The most distinctive residue of this site is a glutamate, an acidic side chain on a helical surface otherwise crowded with lysines and arginines. It belongs to the DUF4102 domain-containing protein from Sphingomonas, the target of the nanobody design run described here. All structures and binding effects in this account were inferred by computation; none was observed in an experiment. Residues were numbered sequentially along each chain, so antibody numbering schemes do not apply.

Target sequence: MALTALAIRNAKPRAKPHKLADAHSLYLLITPSGAKYWRLGYRFLDKQKTLALGVWPDVGLAEARDKRDAARKLIADSVDPLIETRRRKLCAQIDATIFQGCRRGMVS

Starting nanobody sequence: QVQLVESGGGLVQVGGSLRLSCVVSGSIPRIGYMGWYRQAPGKRREMVADISSDGSANYAGSVKGRFTISRDNAKKTSYLQMNNVKPEDTGVYYCRLSNLSSYWGQGTQVTVSS

Predicted complex (target, then binder):
């Protein structure tokens, strides 16, 4: 029941949001306005959660599947991919600021 | 922070070959999906080739058999070998990298002359 690029391109909006499923709980959410969002449904600590993986066609099918697989590895390691994505953004911002400030005094 | 720098673009004659490189710099915990996209004037950006973290490659029909994507994870580099180029291959070529976040390079121009 794997999606194809053709099926995604030809999918039409309906009066209410609807989903096109791929494998391993990856799906494409199609809104009434015609926007197509990649989502991954998952469970973490007994809660059902949803991870946004991007917008078609900016994020294509192969990229969405790779993101799903990356998220599934985190879940298998007991890491919430939603929290991990936010943590990585914060660490990138903090590291840039800290490295600039700390670089001068790091080993001198 | 994370930067993608394309190189290898330029002028190439019809039927010729060109190799594009995309080097990923900066702190990134994992190299995942890597892809090459292109955009000609007045057209939408289109996928040319991509390669998933497991090594599976996909190609647009217009380049299949002529272009080859590869990756060197140790060098954090993606390559696009363009053989037997045609005028319709002219455009700006963009490197894309994604894991849970997605990144683009600034683009490199490829111009195919007859």
């Amino acid at each position: 029941m794997a999606l194809t690029a053709l099926a995604i391109r030809n999918a039409k909006p309906r009066a209410k949001p609807h989903k096109l499923a791929d494998a391993h709980s990856l799906y494409l959410l199609i809104t009434p306005s015609g926007a197509k969002y990649w989502r991954l449904g998952y469970r973490f600590l007994d809660k059902q959660k949803t991870l946004a993986l991007g917008v078609w066609p900016d994020v294509g099918l192969a990229e969405a599947r790779d993101k799903r697989d990356a998220a599934r590895k985190l879940i298998a390691d007991s890491v919430d991919p939603l929290i991990e994505t936010r943590r990585r953004k914060l660490c990138a911002q903090i590291d840039a600021t800290i490295f600039q400030g700390c670089r001068r005094g790091m080993v001198s | 922070q994370v930067q993608l720098v394309e190189s290898g673009g330029g002028l190439v004659q019809v039927g010729g070959s060109l190799r594009l490189s995309c080097v990923v710099s900066g702190s990134i915990p994992r190299i995942g999906y890597m892809g090459w996209y292109r955009q000609a004037p007045g057209k939408r950006r289109e996928m040319v080739a991509d390669i998933s973290s497991d090594g599976s490659a996909n190609y647009a029909g217009s380049v299949k058999g002529r272009f080859t994507i590869s990756r060197d994870n140790a060098k954090k580099t993606s390559y696009l070998q363009m053989n037997n180029v045609k005028p319709e291959d002219t455009g700006v070529y963009y490197c894309r990298l994604s894991n849970l976040s997605s990144y683009w390079g600034q683009g490199t121009q490829v111009t195919v002359s007859s």

The glutamate is Glu63 of the target. In the starting model, binder Arg96, in CDR3, formed a salt bridge with it, and binder Ser98 and Ser102, in the same loop, hydrogen-bonded to it. Ser102 also hydrogen-bonded to target Lys67. From CDR1, binder Tyr33 packed against target Ala62, Glu63 and Asp66, while its backbone hydrogen-bonded to Asp66. Binder Ser53, in CDR2, reached the same aspartate through both backbone and side chain. Binder Leu100 packed on target Ala70, Ala71 and Leu74, and its backbone hydrogen-bonded to Lys67. This design was the first baseline; each variant was compared with the best design up to that point.

The first variant, R96K/S98H, was predicted to be strongly deleterious, and the baseline was kept. Both mutations fell in CDR3, where Arg96 and Ser98 had contacted target Glu63. The variant could not be placed reliably on the target, so its new contacts are unknown. Lys96 kept the positive charge, which suggests that charge alone did not secure the interface, but the two mutations cannot be separated.

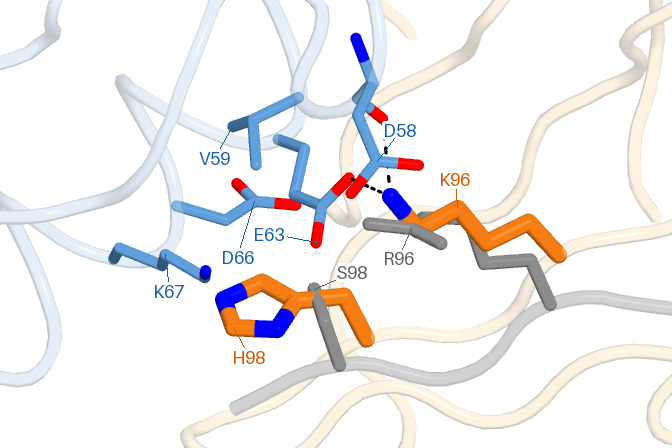
Close-up of S98H and R96K, with the old side chains in gray, the new ones in orange and target residues Asp58, Val59, Glu63, Asp66 and Lys67 in blue. Only one of the repeated predictions is pictured each time, with dashes for its possible hydrogen bonds; the text follows the consensus of the predictions, so the two can differ.

For G32H/Y33K/S101D, a large predicted loss followed, leaving the baseline in place. Binder Gly32 and Ser101 had made only slight contact, with target Asp66 and Lys67 respectively, whereas Tyr33 had packed over Ala62, Glu63 and Asp66. No dependable model of the bound variant emerged. Losing the aromatic ring at position 33 may have contributed, even though a lysine there would carry a charge opposite to that of the nearby acids.

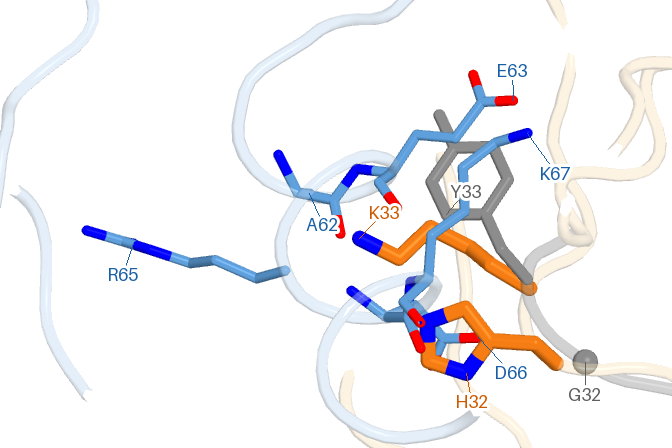
Close-up of Y33K and G32H, the variant laid onto the earlier design's pose, with target residues Ala62, Glu63, Arg65, Asp66 and Lys67.

Variant S52F/S102H came out far behind in the prediction and was not carried forward. In the baseline, Ser52 of CDR2 lay at the edge of the contact with target Ala62 and Asp66, while Ser102 hydrogen-bonded to Glu63 and Lys67. The bound arrangement of the variant was too uncertain to read. The larger histidine may have fitted poorly in place of Ser102, although the effect of Phe52 was not isolated.

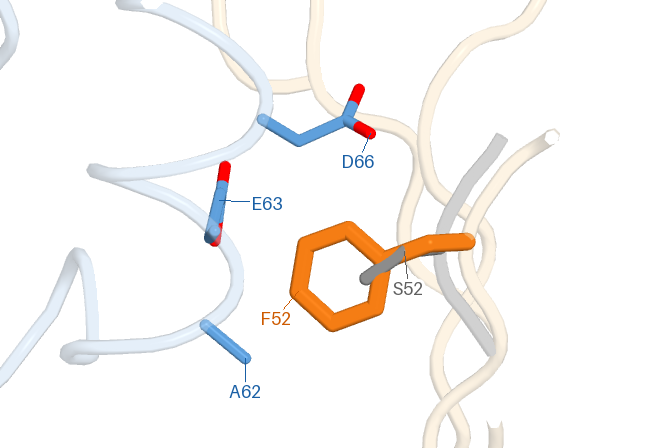
Close-up of S52F, the variant laid onto the earlier design's pose, with target residues Ala62, Glu63 and Asp66.

With Y33F/S98E/L100P, computed binding went down sharply, and the baseline stood. These mutations altered the CDR1 tyrosine beside target Asp66, the CDR3 serine bonded to Glu63 and the leucine packed on Ala70, Ala71 and Leu74. The model gave no trustworthy placement. One likely contributor was Glu98, whose negative charge would have been introduced where Ser98 had met target Glu63; the share of each mutation remains unknown.

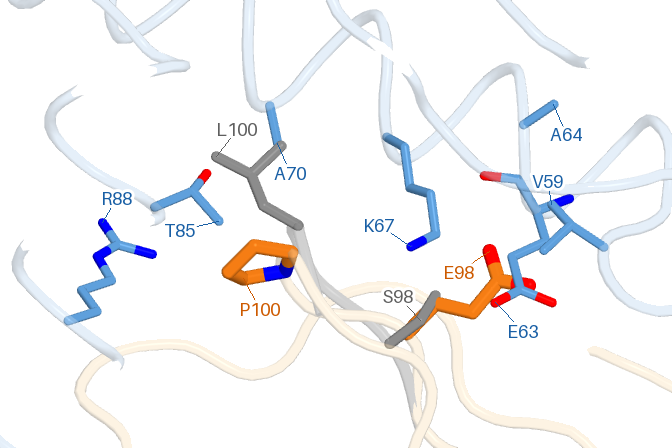
Close-up of L100P and S98E, the variant laid onto the earlier design's pose, with target residues Val59, Glu63, Ala64, Lys67, Ala70, Thr85 and Arg88.

The single mutation S53M, in CDR2, was predicted to be neutral, and the baseline was retained. Ser53 had hydrogen-bonded to target Asp66 through its backbone and its side chain; Met53 held no steady contact with the target. Binder Arg30, however, gained a salt bridge with the same aspartate. That new charge pairing may have offset the lost hydrogen bonds.

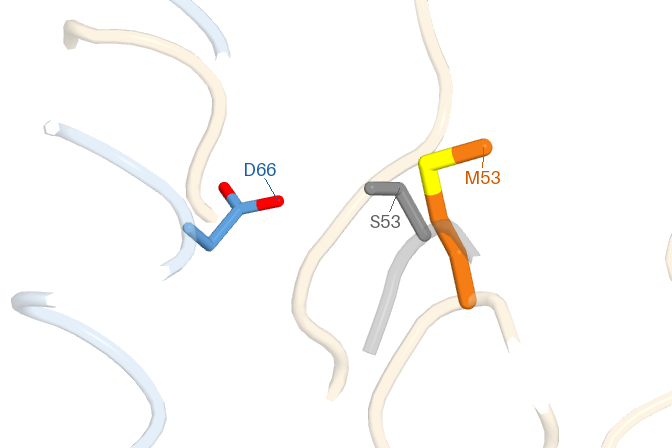
Close-up of S53M, with target residue Asp66.

D50N/S98T/S102D was predicted to be severely deleterious, so the baseline did not change. Asp50, in CDR2, had only grazed target Ala62, but Ser98 and Ser102 had both hydrogen-bonded to Glu63. No bound pose could be assigned with confidence. Asp102 would have brought a negative charge towards target Glu63, a plausible source of repulsion, though Lys67 nearby could have favored it and the other two mutations confuse the comparison.

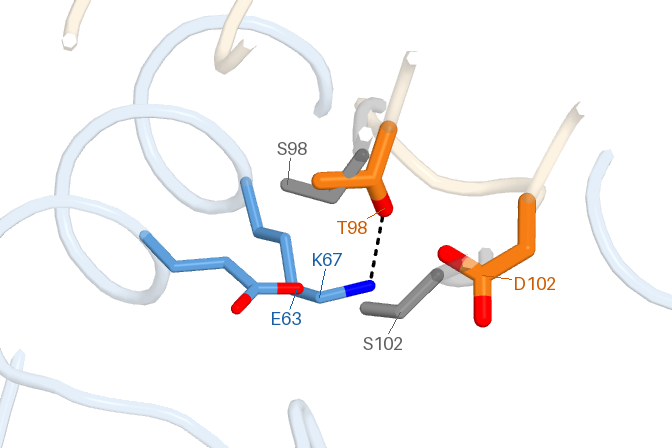
Close-up of S98T and S102D, with target residues Glu63 and Lys67.

S27D/S98G brought a large predicted gain and became the new baseline. Ser27, in CDR1, had made no steady contact; Asp27 came within slight reach of target Arg88, Cys102 and Arg104. In CDR3, Gly98 gave up the serine's hydrogen bond and packing with Glu63, keeping only light contact with Glu63, Asp66 and Lys67, while the backbone of binder Asn99 gained a hydrogen bond to Lys67. An acidic residue near basic ones is a reasonable partial explanation, but the gain belongs to the pair.

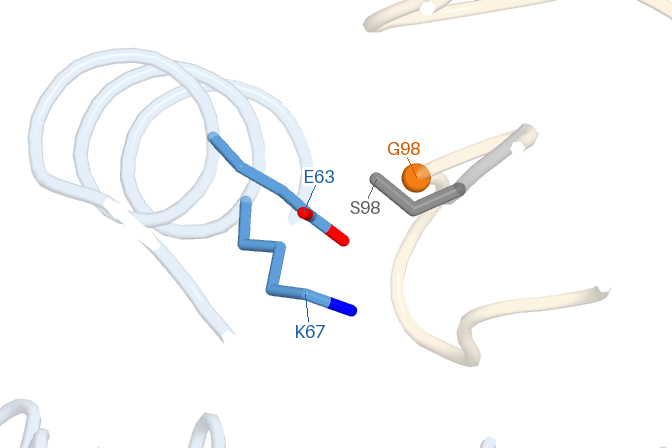
Close-up of S98G, with target residues Glu63 and Lys67.

On this new baseline, N99Y was predicted to be beneficial, and it was carried forward. Asn99, in CDR3, had contributed its backbone hydrogen bond to target Lys67. Tyr99 instead packed on Ala70 and Arg88, and the backbone hydrogen bond from binder Leu100 to Lys67 also disappeared. Elsewhere, binder Asp27 formed a salt bridge with target Arg87, despite lying close to the like-charged Glu84, and binder Arg30 packed on Lys73. The large aromatic side chain probably repaid the lost hydrogen bonds.

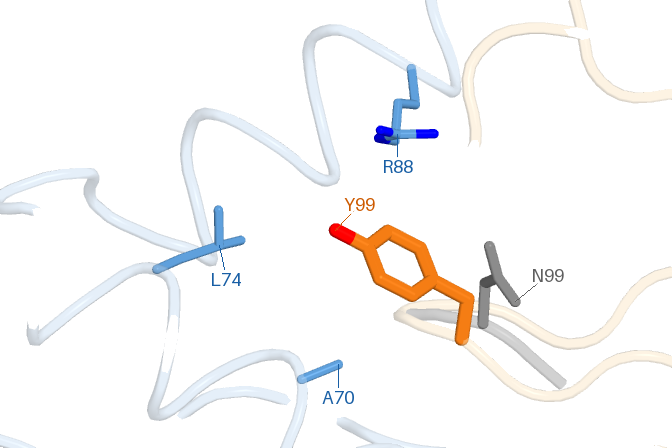
Close-up of N99Y, with target residues Ala70, Leu74 and Arg88.

Y99D, at the same CDR3 position, was predicted to be deleterious, and the tyrosine stayed in the baseline. Asp99 formed a salt bridge with target Arg88, and backbone hydrogen bonds to Lys67 returned at binder positions 99 and 100. In exchange, the packing on Ala70 and Arg88 was lost, as were binder Asp27's salt bridge with Arg87 and backbone hydrogen bond to Arg88. A small charged side chain apparently could not replace the broad aromatic surface.

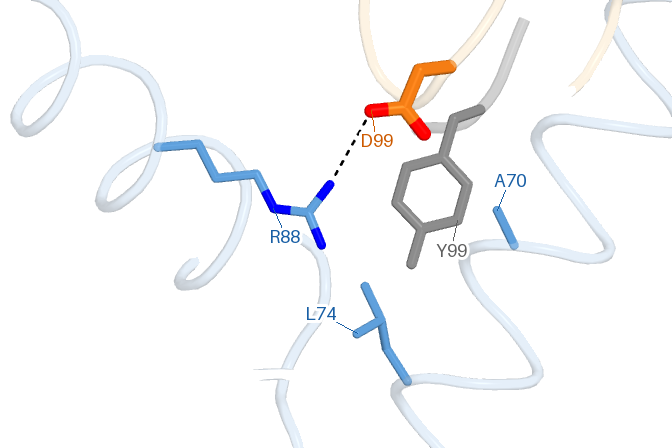
Close-up of Y99D, with target residues Ala70, Leu74 and Arg88.

In CDR1, D27N lowered the predicted affinity and was not adopted. Asp27 had formed salt bridges with target Arg87 and Arg88, with a backbone hydrogen bond to Arg88. Asn27 kept the backbone bond and packed on Arg104, but lost both salt bridges. It also removed the unfavorable proximity to Glu84. Since asparagine is similar in size but uncharged, the loss most likely reflects the missing negative charge.

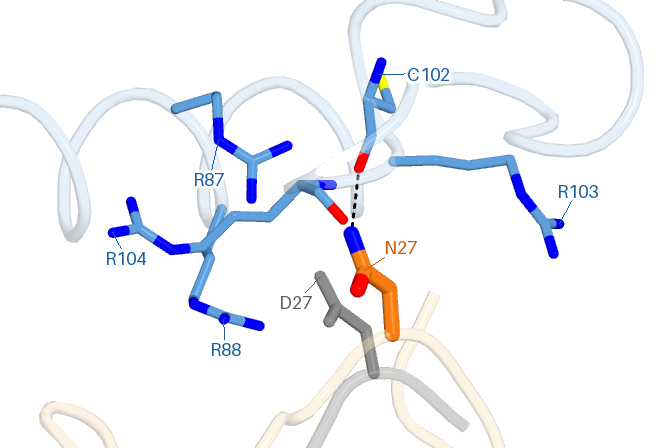
Close-up of D27N, with target residues Arg87, Arg88, Cys102, Arg103 and Arg104.

Variant I28T/L97I fell far behind in the prediction, and the baseline was unchanged. Ile28, in CDR1, had only brushed target Arg88, and Leu97, in CDR3, had only brushed Glu63; neither replacement kept steady contact. Binder Asp27 also lost its salt bridge with Arg87 and its backbone hydrogen bond to Arg88. Those losses may have contributed, but the contacts do not fully explain so large an effect or divide it between the mutations.

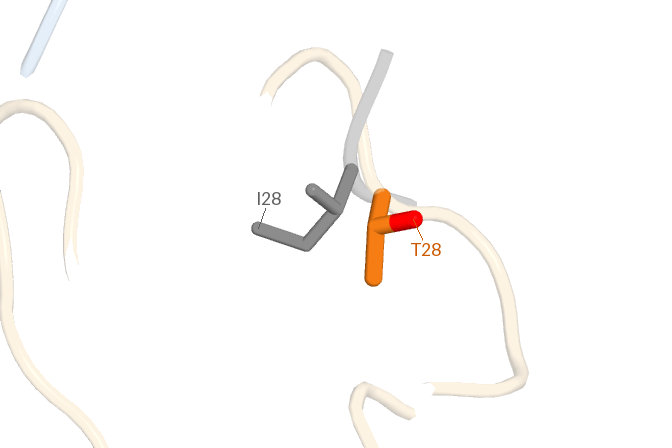
Close-up of I28T, the old binder laid onto the new pose, with no target residue close enough to be drawn.

Y33Q, tested alone in CDR1, was predicted to be strongly deleterious, so Tyr33 was retained. Gln33 preserved the backbone hydrogen bond to target Asp66 and packing on Glu63, but no longer packed on Ala62 or Asp66. Binder Arg30 shifted its packing from Lys73 to Ala70, the Leu100 backbone regained a hydrogen bond to Lys67, and binder Arg96 came close to that like-charged lysine. The simplest inference is that glutamine lacked the aromatic surface needed here.

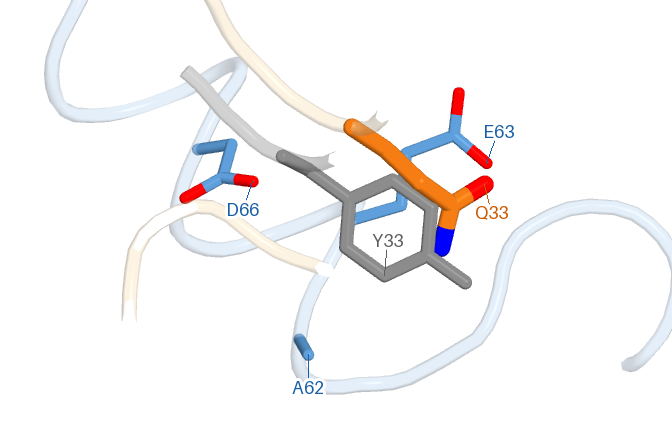
Close-up of Y33Q, with target residues Ala62, Glu63 and Asp66.

I28G/Y33T/S101V showed a plain predicted loss, and the baseline remained. Thr33 kept the backbone hydrogen bond to target Asp66, added one from its side chain and packed on Glu63, but lost the tyrosine's packing on Ala62. In CDR3, Val101 packed on Arg88 and Lys89, where Ser101 had touched Lys67 and Thr85 only lightly. Gly28 made no steady contact, and binder Asp27 lost its salt bridge with Arg87. Reduced aromatic packing may have outweighed the added contacts, although the mutations were not separated.

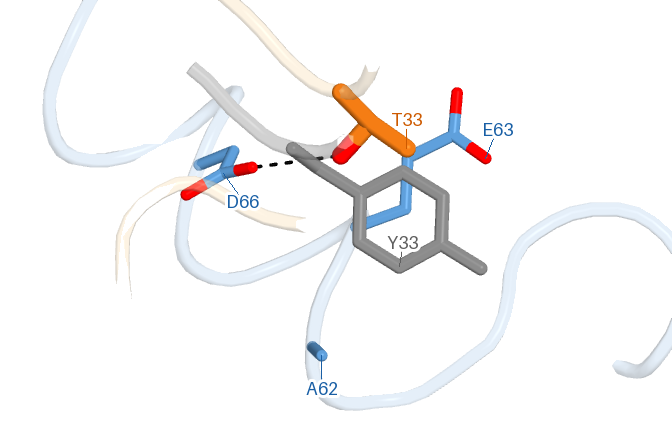
Close-up of Y33T, with target residues Ala62, Glu63 and Asp66.

Y99F, in CDR3, made essentially no difference to computed binding, and the baseline was left as it was. Phe99 packed on target Ala70 and Arg88, just as Tyr99 had. The two side chains differ only by a hydroxyl group, which therefore seems to have added little; the aromatic ring appears to be the useful part.

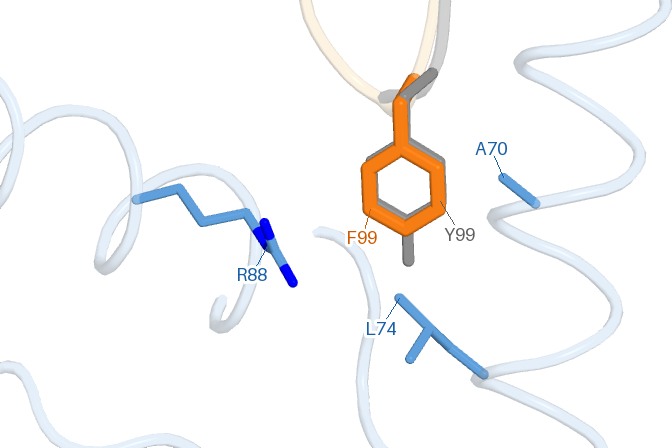
Close-up of Y99F, with target residues Ala70, Leu74 and Arg88.

For L100H, also in CDR3, predicted affinity decreased greatly, and the leucine was kept. Leu100 had packed on target Ala70, Ala71, Leu74 and Glu84, a largely nonpolar set of neighbors. The histidine variant had no reliably modelled position on the target. Its more polar side chain was probably a poor substitute for leucine against that greasy surface.

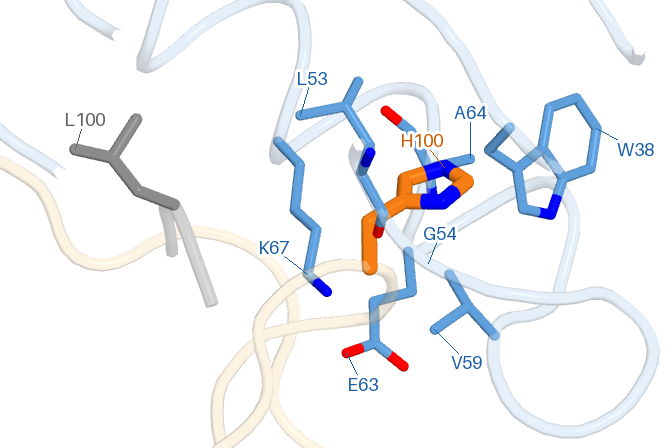
Close-up of L100H, the variant laid onto the earlier design's pose, with target residues Trp38, Leu53, Gly54, Val59, Glu63, Ala64 and Lys67.

R30S/S52R/S101L came out ahead in the prediction and replaced the baseline. In CDR1, Arg30 had packed on target Lys73 despite their like charges; Ser30 made no steady contact. In CDR2, Arg52 formed salt bridges with Asp66 and Asp69 and packed on Ala62, Arg65 and Asp66, though it also lay close to the like-charged Arg65 and Arg68. In CDR3, Leu101 packed on Arg88 and Lys89. The new pairing of Arg52 with two acids is a likely contributor, but the gain was measured only for all three mutations together in the model.

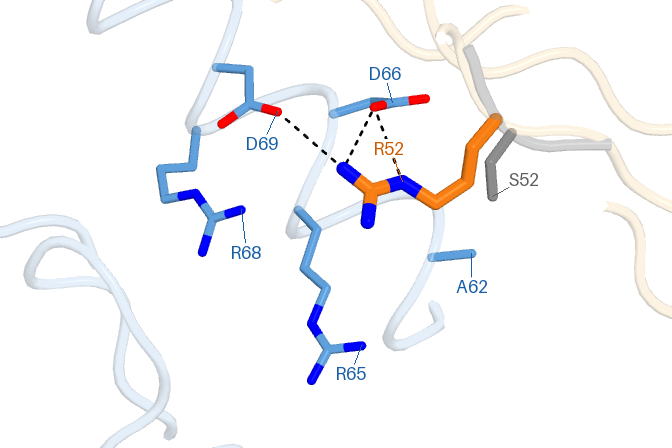
Close-up of S52R, with target residues Ala62, Arg65, Asp66, Arg68 and Asp69.

S102Y, a single CDR3 mutation, was predicted to be highly deleterious, and Ser102 remained in the baseline. The serine had hydrogen-bonded to target Glu63 and Lys67. Tyr102 merely skimmed those residues and Asp58, while the neighboring binder Tyr103 gained a hydrogen bond to Arg88. The much larger side chain probably disturbed a position suited to a small one.

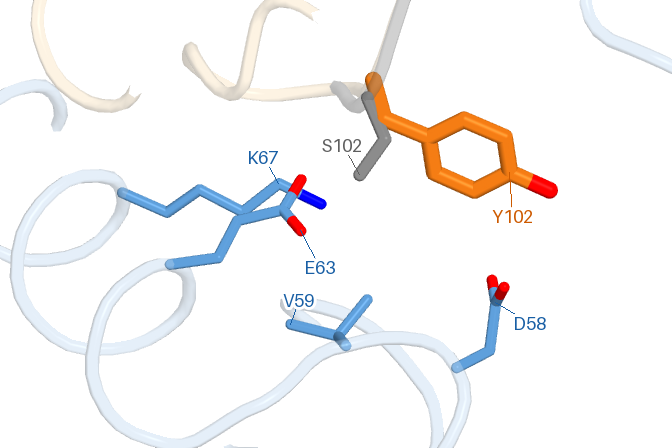
Close-up of S102Y, with target residues Asp58, Val59, Glu63 and Lys67.

S30Q, in CDR1, was predicted to be neutral and did not displace the baseline. Ser30 had held no steady contact, whereas Gln30 hydrogen-bonded to target Lys73. That extra bond brought no appreciable computed benefit, perhaps because a single polar contact with a lysine adds little.

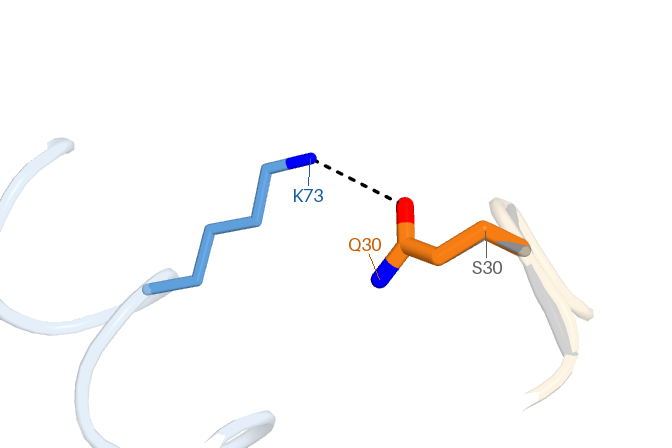
Close-up of S30Q, with target residue Lys73.

The best design overall was therefore the R30S/S52R/S101L variant, which also carried S27D, S98G and N99Y. Its computed binding was far better than that of the starting nanobody, and its interface was modelled with confidence.

Final nanobody sequence: QVQLVESGGGLVQVGGSLRLSCVVSGDIPSIGYMGWYRQAPGKRREMVADIRSDGSANYAGSVKGRFTISRDNAKKTSYLQMNNVKPEDTGVYYCRLGYLLSYWGQGTQVTVSS

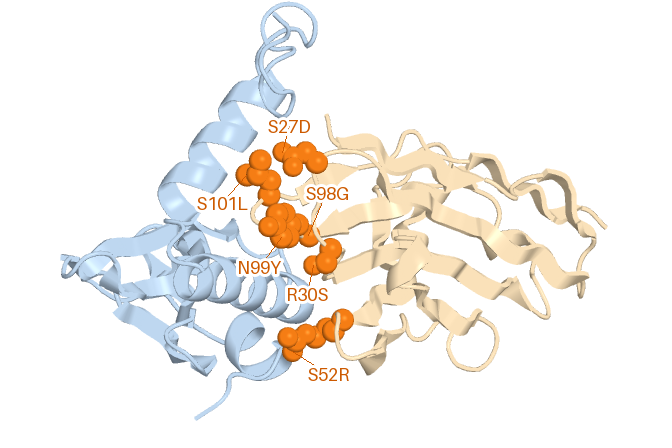
The whole final complex, with the target in pale blue, the binder in pale orange and the side chains that differ from the start as orange spheres.

Taken together, the predictions favored a binder that matched a mixed surface point by point. Tyr33 carried the contact with target Ala62, Glu63 and Asp66: glutamine alone was much worse there, and no variant replacing the tyrosine improved on it. Position 99 called for an aromatic ring, with tyrosine and phenylalanine equivalent and aspartate worse. Leu100 was best left as a nonpolar side chain against Ala70, Ala71 and Leu74. Ser102 favored a small hydroxyl-bearing residue between Glu63 and Lys67; tyrosine was clearly unsuitable, while histidine and aspartate failed only in combinations.

Charge was best placed selectively. Asp27 suited Arg87 and Arg88, and removing its charge was costly. Arg52 matched Asp66 and Asp69, with Leu101 covering Arg88 and Lys89, but both were supported only as part of a joint change. Arg96 paired with Glu63 and Asp58 in the final model; its replacement by lysine was tested only alongside S98H. Glycine at position 98 was accepted together with Asp27, while histidine, glutamate and threonine there all appeared in losing combinations. Positions 30 and 53 were more forgiving, since S30Q and S53M were each neutral. The predictions advise against trading the aromatic or nonpolar anchors for polar side chains, against bulk at position 102, and against assuming that an added hydrogen bond or salt bridge will repay lost packing.